A binder for this site on a Terrabacteria-group cyclase had to meet a mixed chemical surface. Acidic and basic side chains lay beside hydrophobic ones, mostly on helices and neighbouring loops. Charged groups give up favorable interactions with water when buried, so the problem was to cover the greasy patches while leaving the charges either paired or wet.

The target sequence, possibly a single domain of the protein: MTFMLTRIQVGDYDAWKPMFDKDEPGARGSAKGYRILRSVDNPGEVTLLIEFASVDDAKVGRERLLASGVLDRFADKDLPKIVEEAEAHTY

The starting antibody Fv: VH: QVQLQQPGAELVRPGASVKLSCKASGYTFTTSAMNWFKQRPDQGLEWIGRIAPYDGNTHYNQKFKDKAILTVDRSSSTAYMQLSSLTSEDSAVYYCTRLGFDDELGTPTLYWGQGTSVTVSS VL: DVVMTQTPLSLPVSLGDQASISCRSSQTPPPEFEDLFLHWYLQKPGQSPKLLIYKISNRASGVPDRFSGSGSGTDFTLKISRVEAEDLGVYFCSQILLIPLTFGGGTKLEIK

Folding the sequences together gives this model.
């Protein structure tokens, strides 16, 4: 599985979430799904895990996100990385 | 098919303000930032800042934070830049540009307006 | 800020000559973004800049194969194998990954 992984301090999650859902940049246009992970001790910090069918699809999504300028407003963030699942296990 | 229409020229007096327009067509206006650049004759391009049209959020080059104000009118798909306290140093061509994903090239690229030549003279 | 430094600032040539333009960035891009970092534009008199080379070495639509881009890290080069009259103008390197977006100072290609 191929993912775009992004960490952002969004601050007010409920104010941010509608913007994420709208996806004005079309960054998730070819995405298969997503998970939003919130830090327990800092609930304004999110980690986004956006699944794509391929590395190329993930790269296109990342380039659209970066070109849109939507990340500019977040000073405390990691730039999006493209990652692949190396292992998954359930106990 | 992306078009950014700018007026060709503005003649203004020192100390005045001017509001430059950039009318966008050929894409969904709210999907990408509108950037602005300054170019003086025989000089490089300086990024002034950009505005996200969907919520009006702006980010300025520190050099221009006290010179330029960026706004949008979503209903007319028009971006604006107001320049204040004009001096001869502000005489330049000002471009609006859309940074957008080009599906044919598979890359983000800048789409340029024709530029507005601002002349500050008494 | 990422500073883009071009050399030379003026490049006088005869038609048919080979031309070479250098661009140096003040920062190395993050490794995962290296191929998005460097683009070349040509601005002819009275016109806005037009994309020439994107992602270091890819020619934009309609750009002749006499243009080539290369480089890595902080050092990049644009070459023109045989200069034609239509190639005259000002060449800029740029990065559009990090804000502020930055361009080199330009290289004026002109007839000597």
């Amino acid at each position: 599985m191929t993912f775009m992984l992004t960490r952002i301090q969004v601050g007010d999650y409920d104010a941010w979430k509608p913007m994420f859902d709208k996806d004005e940049p079309g960054a998730r246009g070819s995405a298969k799904g997503y998970r939003i992970l919130r830090s327990v001790d800092n609930p304004g910090e999110v980690t986004l895990l956006i699944e794509f069918a391929s590395v190329d699809d993930a790269k296109v999504g990342r380039e659209r996100l970066l070109a849109s300028g939507v990340l500019d407003r977040f000073a405390d963030k990691d730039l999006p990385k493209i990652v692949e699942e190396a292992e998954a296990h359930t106990y | 098919q992306v078009q950014l229409q700018q007026p060709g020229a503005e003649l203004v007096r020192p100390g005045a303000s001017v509001k430059l327009s950039c009318k966008a067509s050929g894409y969904t206006f709210t999907t990408s930032a509108m950037n602005w650049f300054k170019q003086r004759p025989d000089q490089g391009l300086e990024w002034i800042g950009r505005i996200a049209p969907y919520d009006g959020n702006t980010h300025y080059n520190q050099k221009f934070k006290d010179k330029a104000i960026l706004t949008v009118d979503r209903s007319s798909s028009t971006a604006y830049m107001q320049l204040s306290s004009l001096t001869s140093e502000d005489s330049a061509v000002y471009y609006c540009t859309r940074l957008g994903f080009d599906d044919e090239l598979g890359t983000p690229t800048l789409y340029w307006g024709q530029g507005t030549s601002v002349t500050v003279s008494s | 800020d990422v500073v883009m430094t071009q050399t030379p600032l003026s490049l006088p040539v005869s038609l048919g000559d080979q031309a070479s333009i250098s661009c140096r960035s003040s920062q190395t891009p993050p490794p995962e973004f290296e191929d998005l970092f460097l683009h070349w534009y040509l601005q002819k008199p009275g016109q806005s800049p037009k994309l020439l080379i994107y992602k270091i070495s890819n020619r934009a639509s309609g750009v002749p194969d006499r243009f080539s881009g290369s480089g890595s890290g902080t050092d990049f080069t644009l070459k023109i194998s045989r200069v034609e009259a239509e190639d005259l103008g000002v060449y800029f390197c740029s990065q559009i990954l990090l804000i502020p977006l930055t361009f080199g100072g330009g290289t004026k290609l002109e007839i000597k």

All structures were computed, and the effect of each substitution on binding was judged in silico from a model's assessment of the interface, with nothing measured. HC and LC mark the antibody's heavy and light chains, each numbered sequentially, and residues without either label belong to the target.

In the starting model, HC CDR2 lay against Met19, Glu24, Asp72 and Arg73. HC CDR3 covered the helical stretch from Val60 to Ala67, while LC CDR1 reached Arg62, Leu66 and Leu79. Each candidate was compared with the best design so far, called the template.

The first candidate, HC R50L in CDR2, was predicted to bind about as well as the starting design. The arginine had formed a salt bridge with Asp72, which leucine only grazed. Elsewhere, LC CDR1 picked up contacts with Lys59, Leu79 and Lys81, while HC Pro108 left Ala67 and LC Leu36 left Glu63. Either the salt bridge was worth little or these shifts offset its loss. The template kept its arginine.

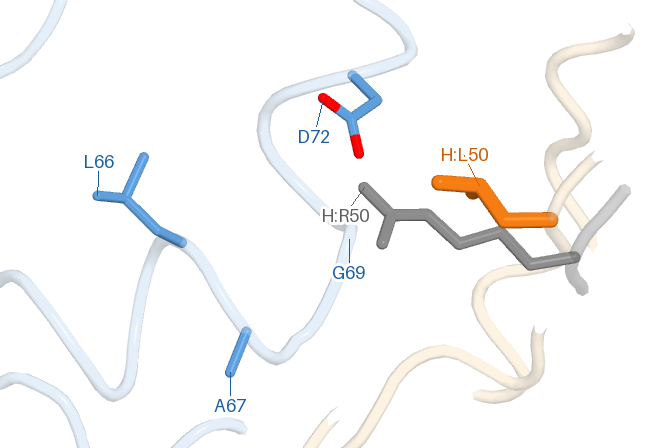
HC R50L near Leu66, Ala67, Gly69 and Asp72, with the old side chain in gray, the new one in orange and target residues in blue. Here and below, any dashes link polar atoms that lie close in one sampled model; the text goes by what most predictions agree on, which may be fewer bonds.

HC R50Y, at the same position, underperformed in silico and was dropped. Tyrosine replaced the salt bridge with a hydrogen bond to Asp72 and also packed against it. Since leucine had been tolerated with hardly any contact, the missing charge was an unlikely culprit. A broad, rigid ring may simply have fitted this space poorly.

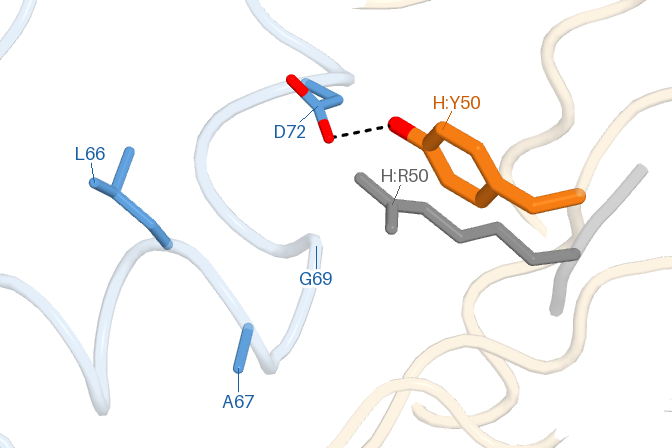
HC R50Y with Leu66, Ala67, Gly69 and Asp72.

With LC L36N in CDR1, predicted binding was essentially unchanged. Leucine had rested against Glu63, whereas the polar asparagine scarcely reached it, and HC Thr30 gained packing against Glu24. The leucine contact appeared to contribute little, and the template stayed as it was.

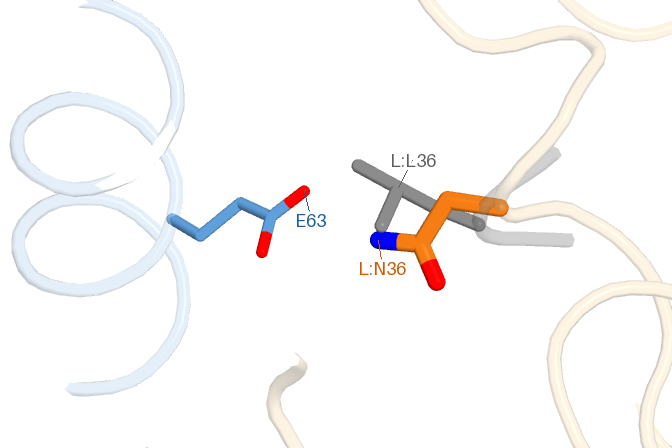
LC L36N beside Glu63.

HC N57Y in CDR2 was predicted to bind better. Asparagine had packed only against Arg73, but tyrosine lay against both Asp72 and Arg73, and HC Thr30 again settled onto Glu24. An aromatic face is a good partner for arginine's flat, positively charged end, and the larger side chain probably helped by covering more of this charged pair. This candidate became the template.

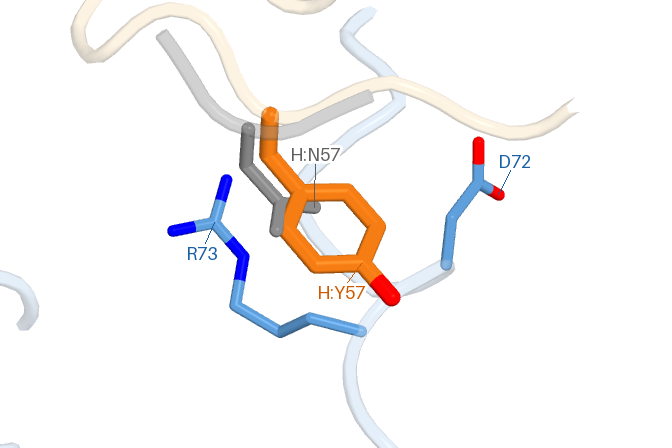
HC N57Y with Asp72 and Arg73.

HC R50M came out level with the new template by the score and was not kept. Methionine gave up the Asp72 salt bridge and packed on Gly69. HC Tyr54 gained hydrogen bonds to the backbone of Ser68 and Val70, and HC Arg74 paired with Glu24, while HC Thr30 lost its packing on Glu24 and HC Tyr57 its packing on Asp72. The interface seemed able to readjust around a flexible side chain here.

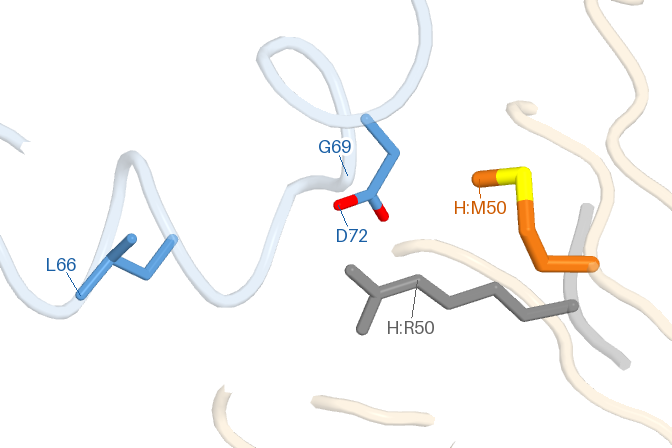
HC R50M near Leu66, Gly69 and Asp72.

Another CDR2 substitution, HC Y54M, made no appreciable difference in silico. Tyrosine had packed on Met19, Lys22 and Glu24. Methionine held on to Met19 and Glu24 and traded Lys22 for Val70, while the packing of HC Thr30 on Glu24 disappeared. Nonpolar bulk was apparently enough to stand in for the ring, though tyrosine remained in the template.

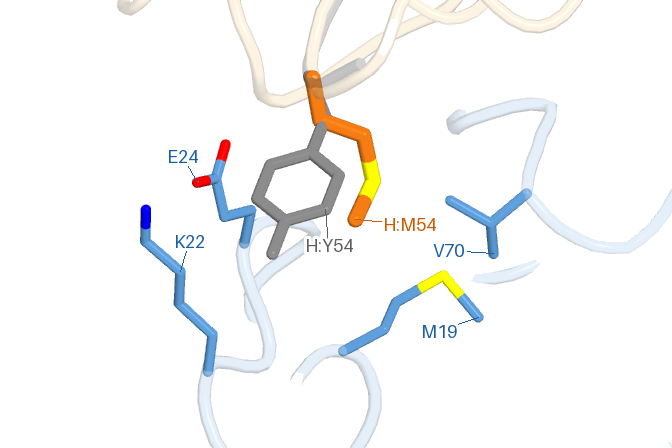
HC Y54M among Met19, Lys22, Glu24 and Val70.

LC L36I also left predicted binding about where it was, and was set aside. Isoleucine, which branches closer to the backbone than leucine, made only glancing contact with Glu63. Both a polar and a hydrophobic replacement had now loosened this contact without evident cost.

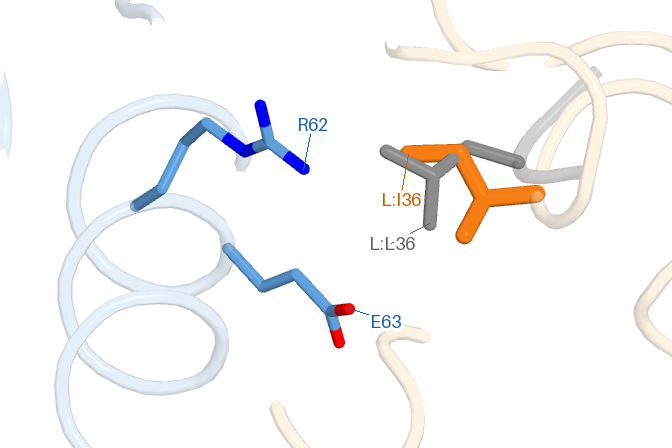
LC L36I near Arg62 and Glu63.

The CDR3 substitution LC I99R was inferior by the score. Isoleucine had packed on Asp72, and arginine kept that packing and added a salt bridge, but it also brought its positive charge close to Lys77. Repulsion may have outweighed the new pairing, especially as Asp72 already had a partner in HC Arg50. Isoleucine stayed.

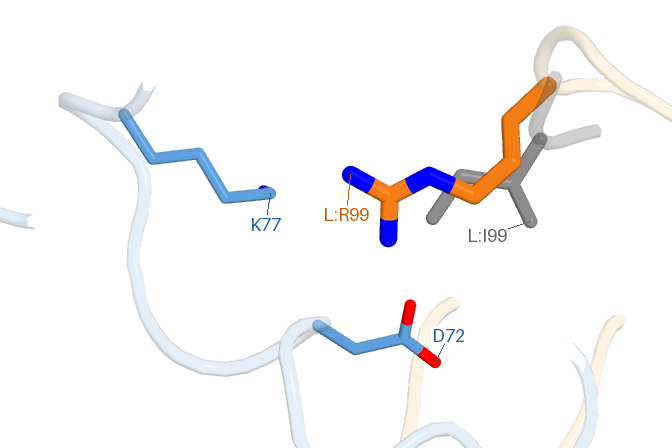
LC I99R with Asp72 and Lys77.

HC T31F in CDR1 was predicted to bind worse and was discarded. Threonine had only brushed Glu24, Pro25 and Ser68. Phenylalanine packed on Glu24, and the neighbouring HC Thr30 lost its own packing there. The ring may have crowded this target loop or shielded the carboxylate from water without offering it a hydrogen bond.

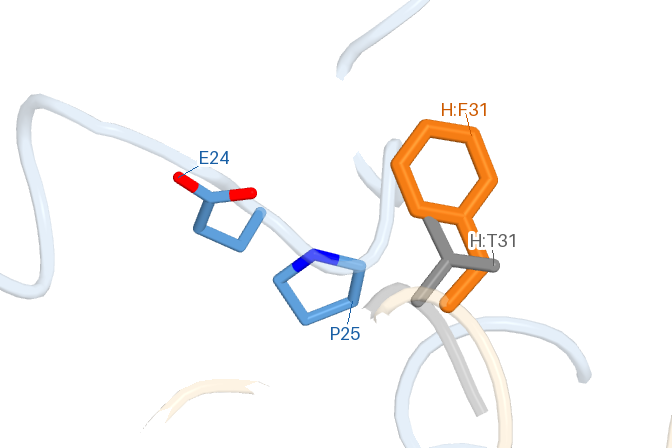
HC T31F beside Glu24 and Pro25.

In CDR3, HC G100Y performed on a par with the template in silico and was not adopted. Despite its size, tyrosine made little more of Ala67 than glycine had. The changes were in the light chain, where LC Pro30 met Leu79, LC Glu34 paired with Lys59 and LC Phe37 packed on Glu63. Meanwhile, LC Leu36 and LC Lys55 let go of Glu63, and LC Ile99 of Asp72. These gains and losses may have cancelled.

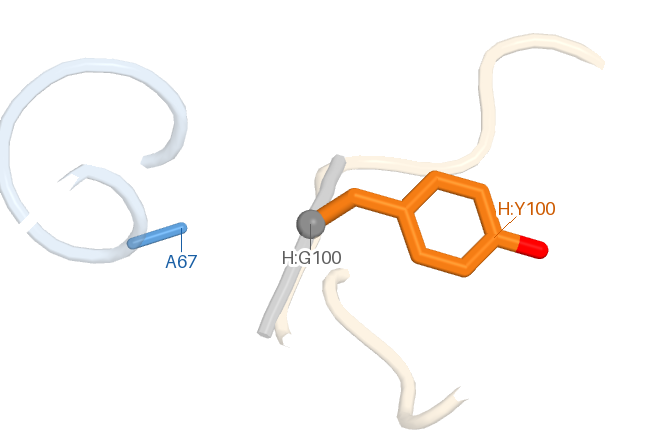
HC G100Y near Ala67.

Predicted binding held steady with HC H59N in CDR2. Asparagine packed on Asp72 as histidine had, and the only loss was the packing of HC Thr30 on Glu24. A smaller polar side chain seemed adequate, but gave no reason to change the template.

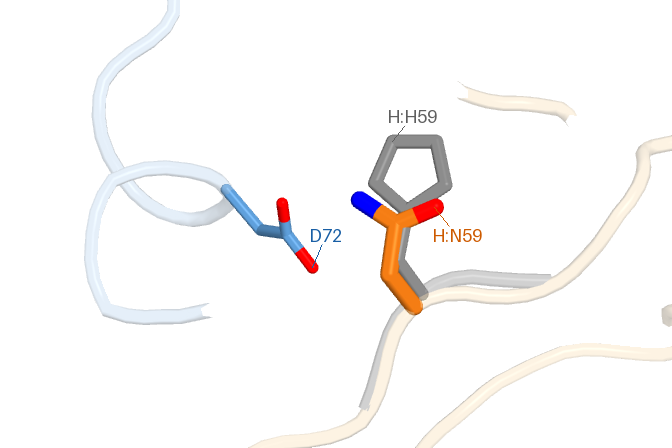
HC H59N against Asp72.

HC R50N was likewise a tie by the score, so arginine stayed. A hydrogen bond to Asp72 replaced the salt bridge. HC His59 gained a hydrogen bond to the Asp72 backbone and packed on Arg73, while HC Tyr57 slipped off Asp72 and HC Thr30 lost its Glu24 packing. With leucine, methionine and asparagine all tolerated and tyrosine penalized, shape seemed to matter more than charge at this position.

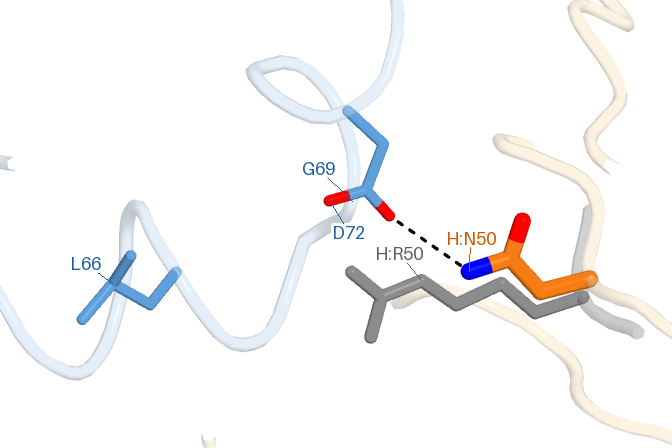
HC R50N with Leu66, Gly69 and Asp72.

HC T31S outperformed the template in silico and took its place. Serine, a methyl group smaller than threonine, packed on Pro25, where there had been only a light touch. LC Pro30, LC Glu34 and LC Phe37 engaged Leu79, Lys59 and Glu63, respectively. HC Thr30 lost its Glu24 packing, and LC Leu36 and LC Lys55 lost Glu63. A similar light-chain shift had brought no gain with HC G100Y, so it was unlikely to be the whole explanation. Together with the phenylalanine result, this suggested that a small side chain sat more comfortably against the loop.

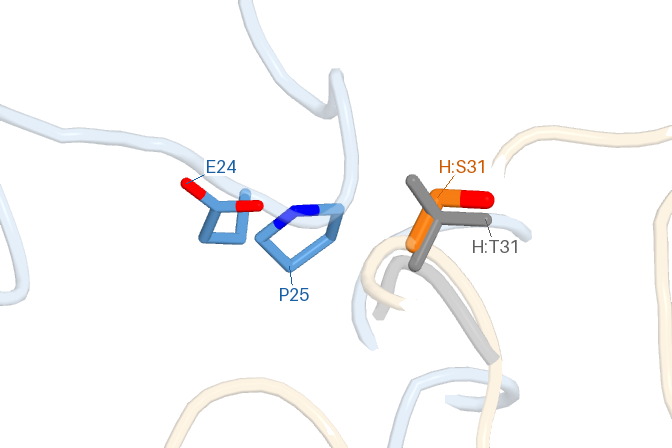
HC T31S beside Glu24 and Pro25.

The CDR2 candidate HC D55F underperformed in silico and went no further. Aspartate had formed a salt bridge with Arg73, whereas phenylalanine packed on Arg73 and Met19. HC Ala52 gained contact with Gly69, and HC His59 lost Asp72. The added hydrophobic contact apparently could not repay the loss of the arginine's countercharge.

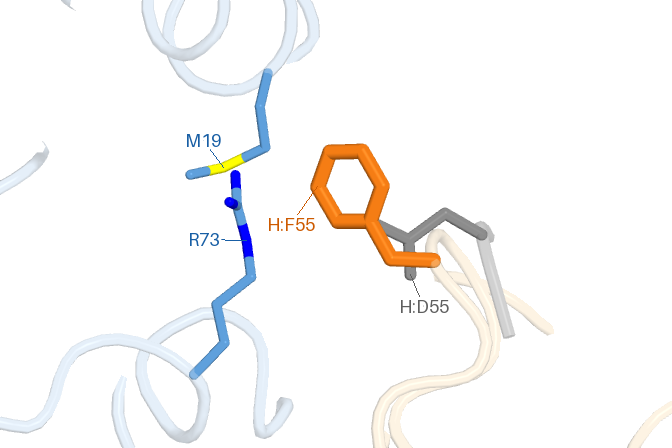
HC D55F with Met19 and Arg73.

HC Y54K was predicted to bind worse, and tyrosine was retained. In this template the ring had packed on Met19 and Glu24. Lysine still packed on Glu24 and formed a salt bridge with it, but abandoned Met19 and approached the like-charged Lys22. The backbone hydrogen bond between HC Ala33 and Ala67 was also lost. Given that methionine had been tolerated, the likely problem was placing a positive charge where nonpolar packing was preferred.

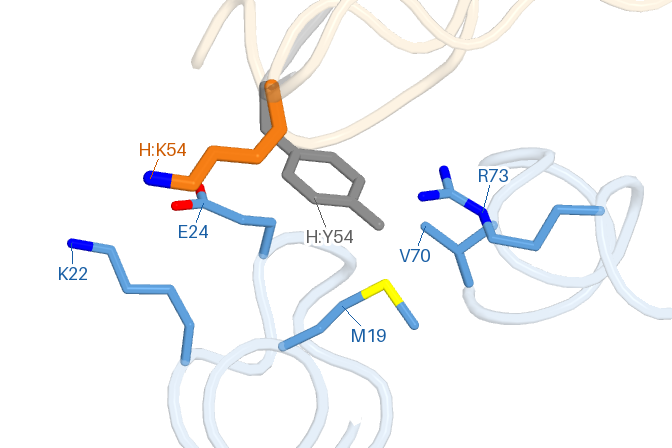
HC Y54K among Met19, Lys22, Glu24, Val70 and Arg73.

HC P108I in CDR3 proved superior by the score and became the template. Proline had packed on Glu63. Isoleucine preserved that packing and added a hydrogen bond from its backbone to Glu63, while HC Phe101 gained contact with Arg64. Proline lacks a backbone NH, so replacing it probably freed a donor for the glutamate and may also have let the loop settle against the helix.

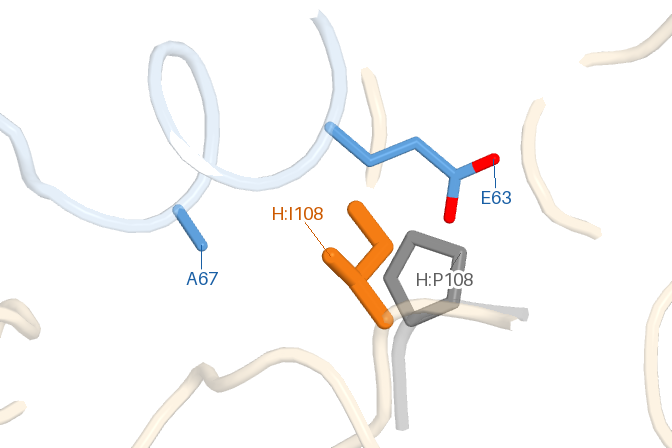
HC P108I with Glu63 and Ala67.

HC D103P, in the same loop, had no clear effect on predicted binding and was not carried forward. Aspartate had made a salt bridge with Arg64, and proline had no lasting contact with the target. The contacts did not explain why this cost so little, although a salt bridge exposed to water often brings only a small net benefit.

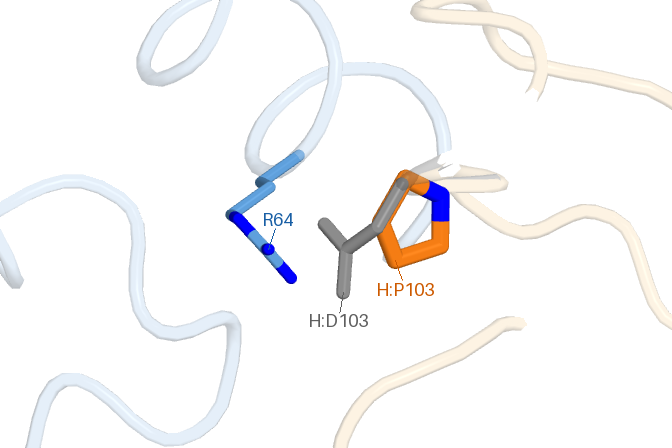
HC D103P near Arg64.

HC T109I, also in CDR3, matched the template in silico. Neither threonine nor isoleucine touched the target consistently, so the added hydrophobicity presumably had nothing to act on. Threonine was kept.

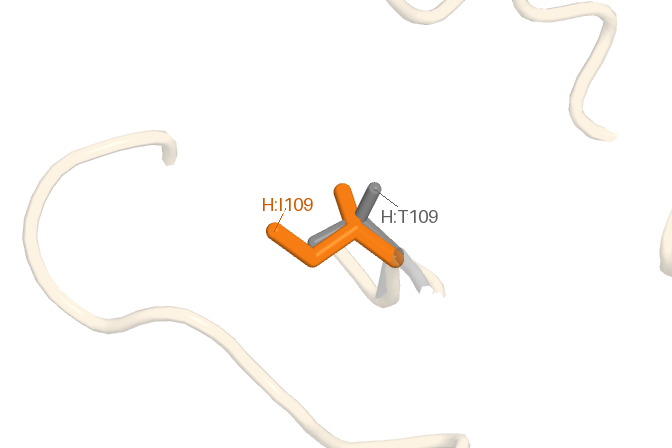
HC T109I, with no target residue close enough to be drawn.

The best design overall was HC T31S/N57Y/P108I, with the light chain unchanged. It was predicted to bind far better than the starting antibody, and its interface was modelled with confidence.

The final sequences: VH: QVQLQQPGAELVRPGASVKLSCKASGYTFTSSAMNWFKQRPDQGLEWIGRIAPYDGYTHYNQKFKDKAILTVDRSSSTAYMQLSSLTSEDSAVYYCTRLGFDDELGTITLYWGQGTSVTVSS VL: DVVMTQTPLSLPVSLGDQASISCRSSQTPPPEFEDLFLHWYLQKPGQSPKLLIYKISNRASGVPDRFSGSGSGTDFTLKISRVEAEDLGVYFCSQILLIPLTFGGGTKLEIK

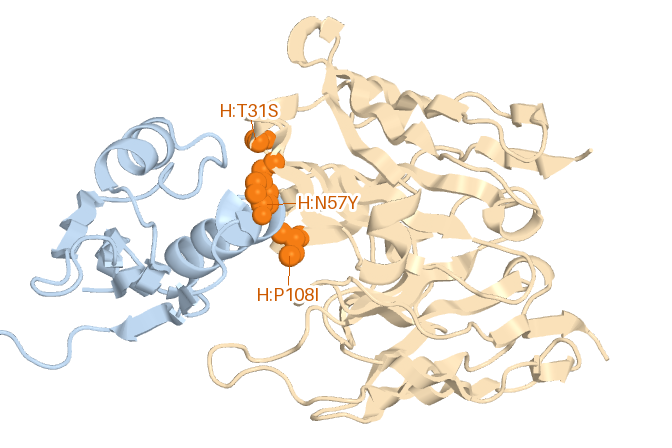
The final complex, with the target in pale blue, the binder in pale orange and the side chains that differ from the start as orange spheres.

For this target, the predictions favored a binder that surrounded Asp72 and Arg73 with an aromatic residue at HC 57 and an acid at HC 55. At HC 54 they favored tyrosine or methionine against Met19 and Glu24, and at HC 31 a small serine beside the Glu24–Pro25 loop. Along the helix, the preferred residue at HC 108 could both pack on Glu63 and offer it a backbone hydrogen bond. HC Phe101 on Val60, Glu63 and Arg64, HC Leu99 on Ala67, and LC Phe33 on Arg62, Leu66 and Leu79 supplied further nonpolar coverage, though they were never varied.

The predictions disfavored bulky rings at HC 31 and HC 50, trading the HC 55 acid for a hydrophobe, and positive charges at HC 54 or LC 99, where a new salt bridge came with a lysine neighbour on the target. The existing salt bridges from HC 50 and HC 103 appeared dispensable, so a charge pair was best judged by its surroundings.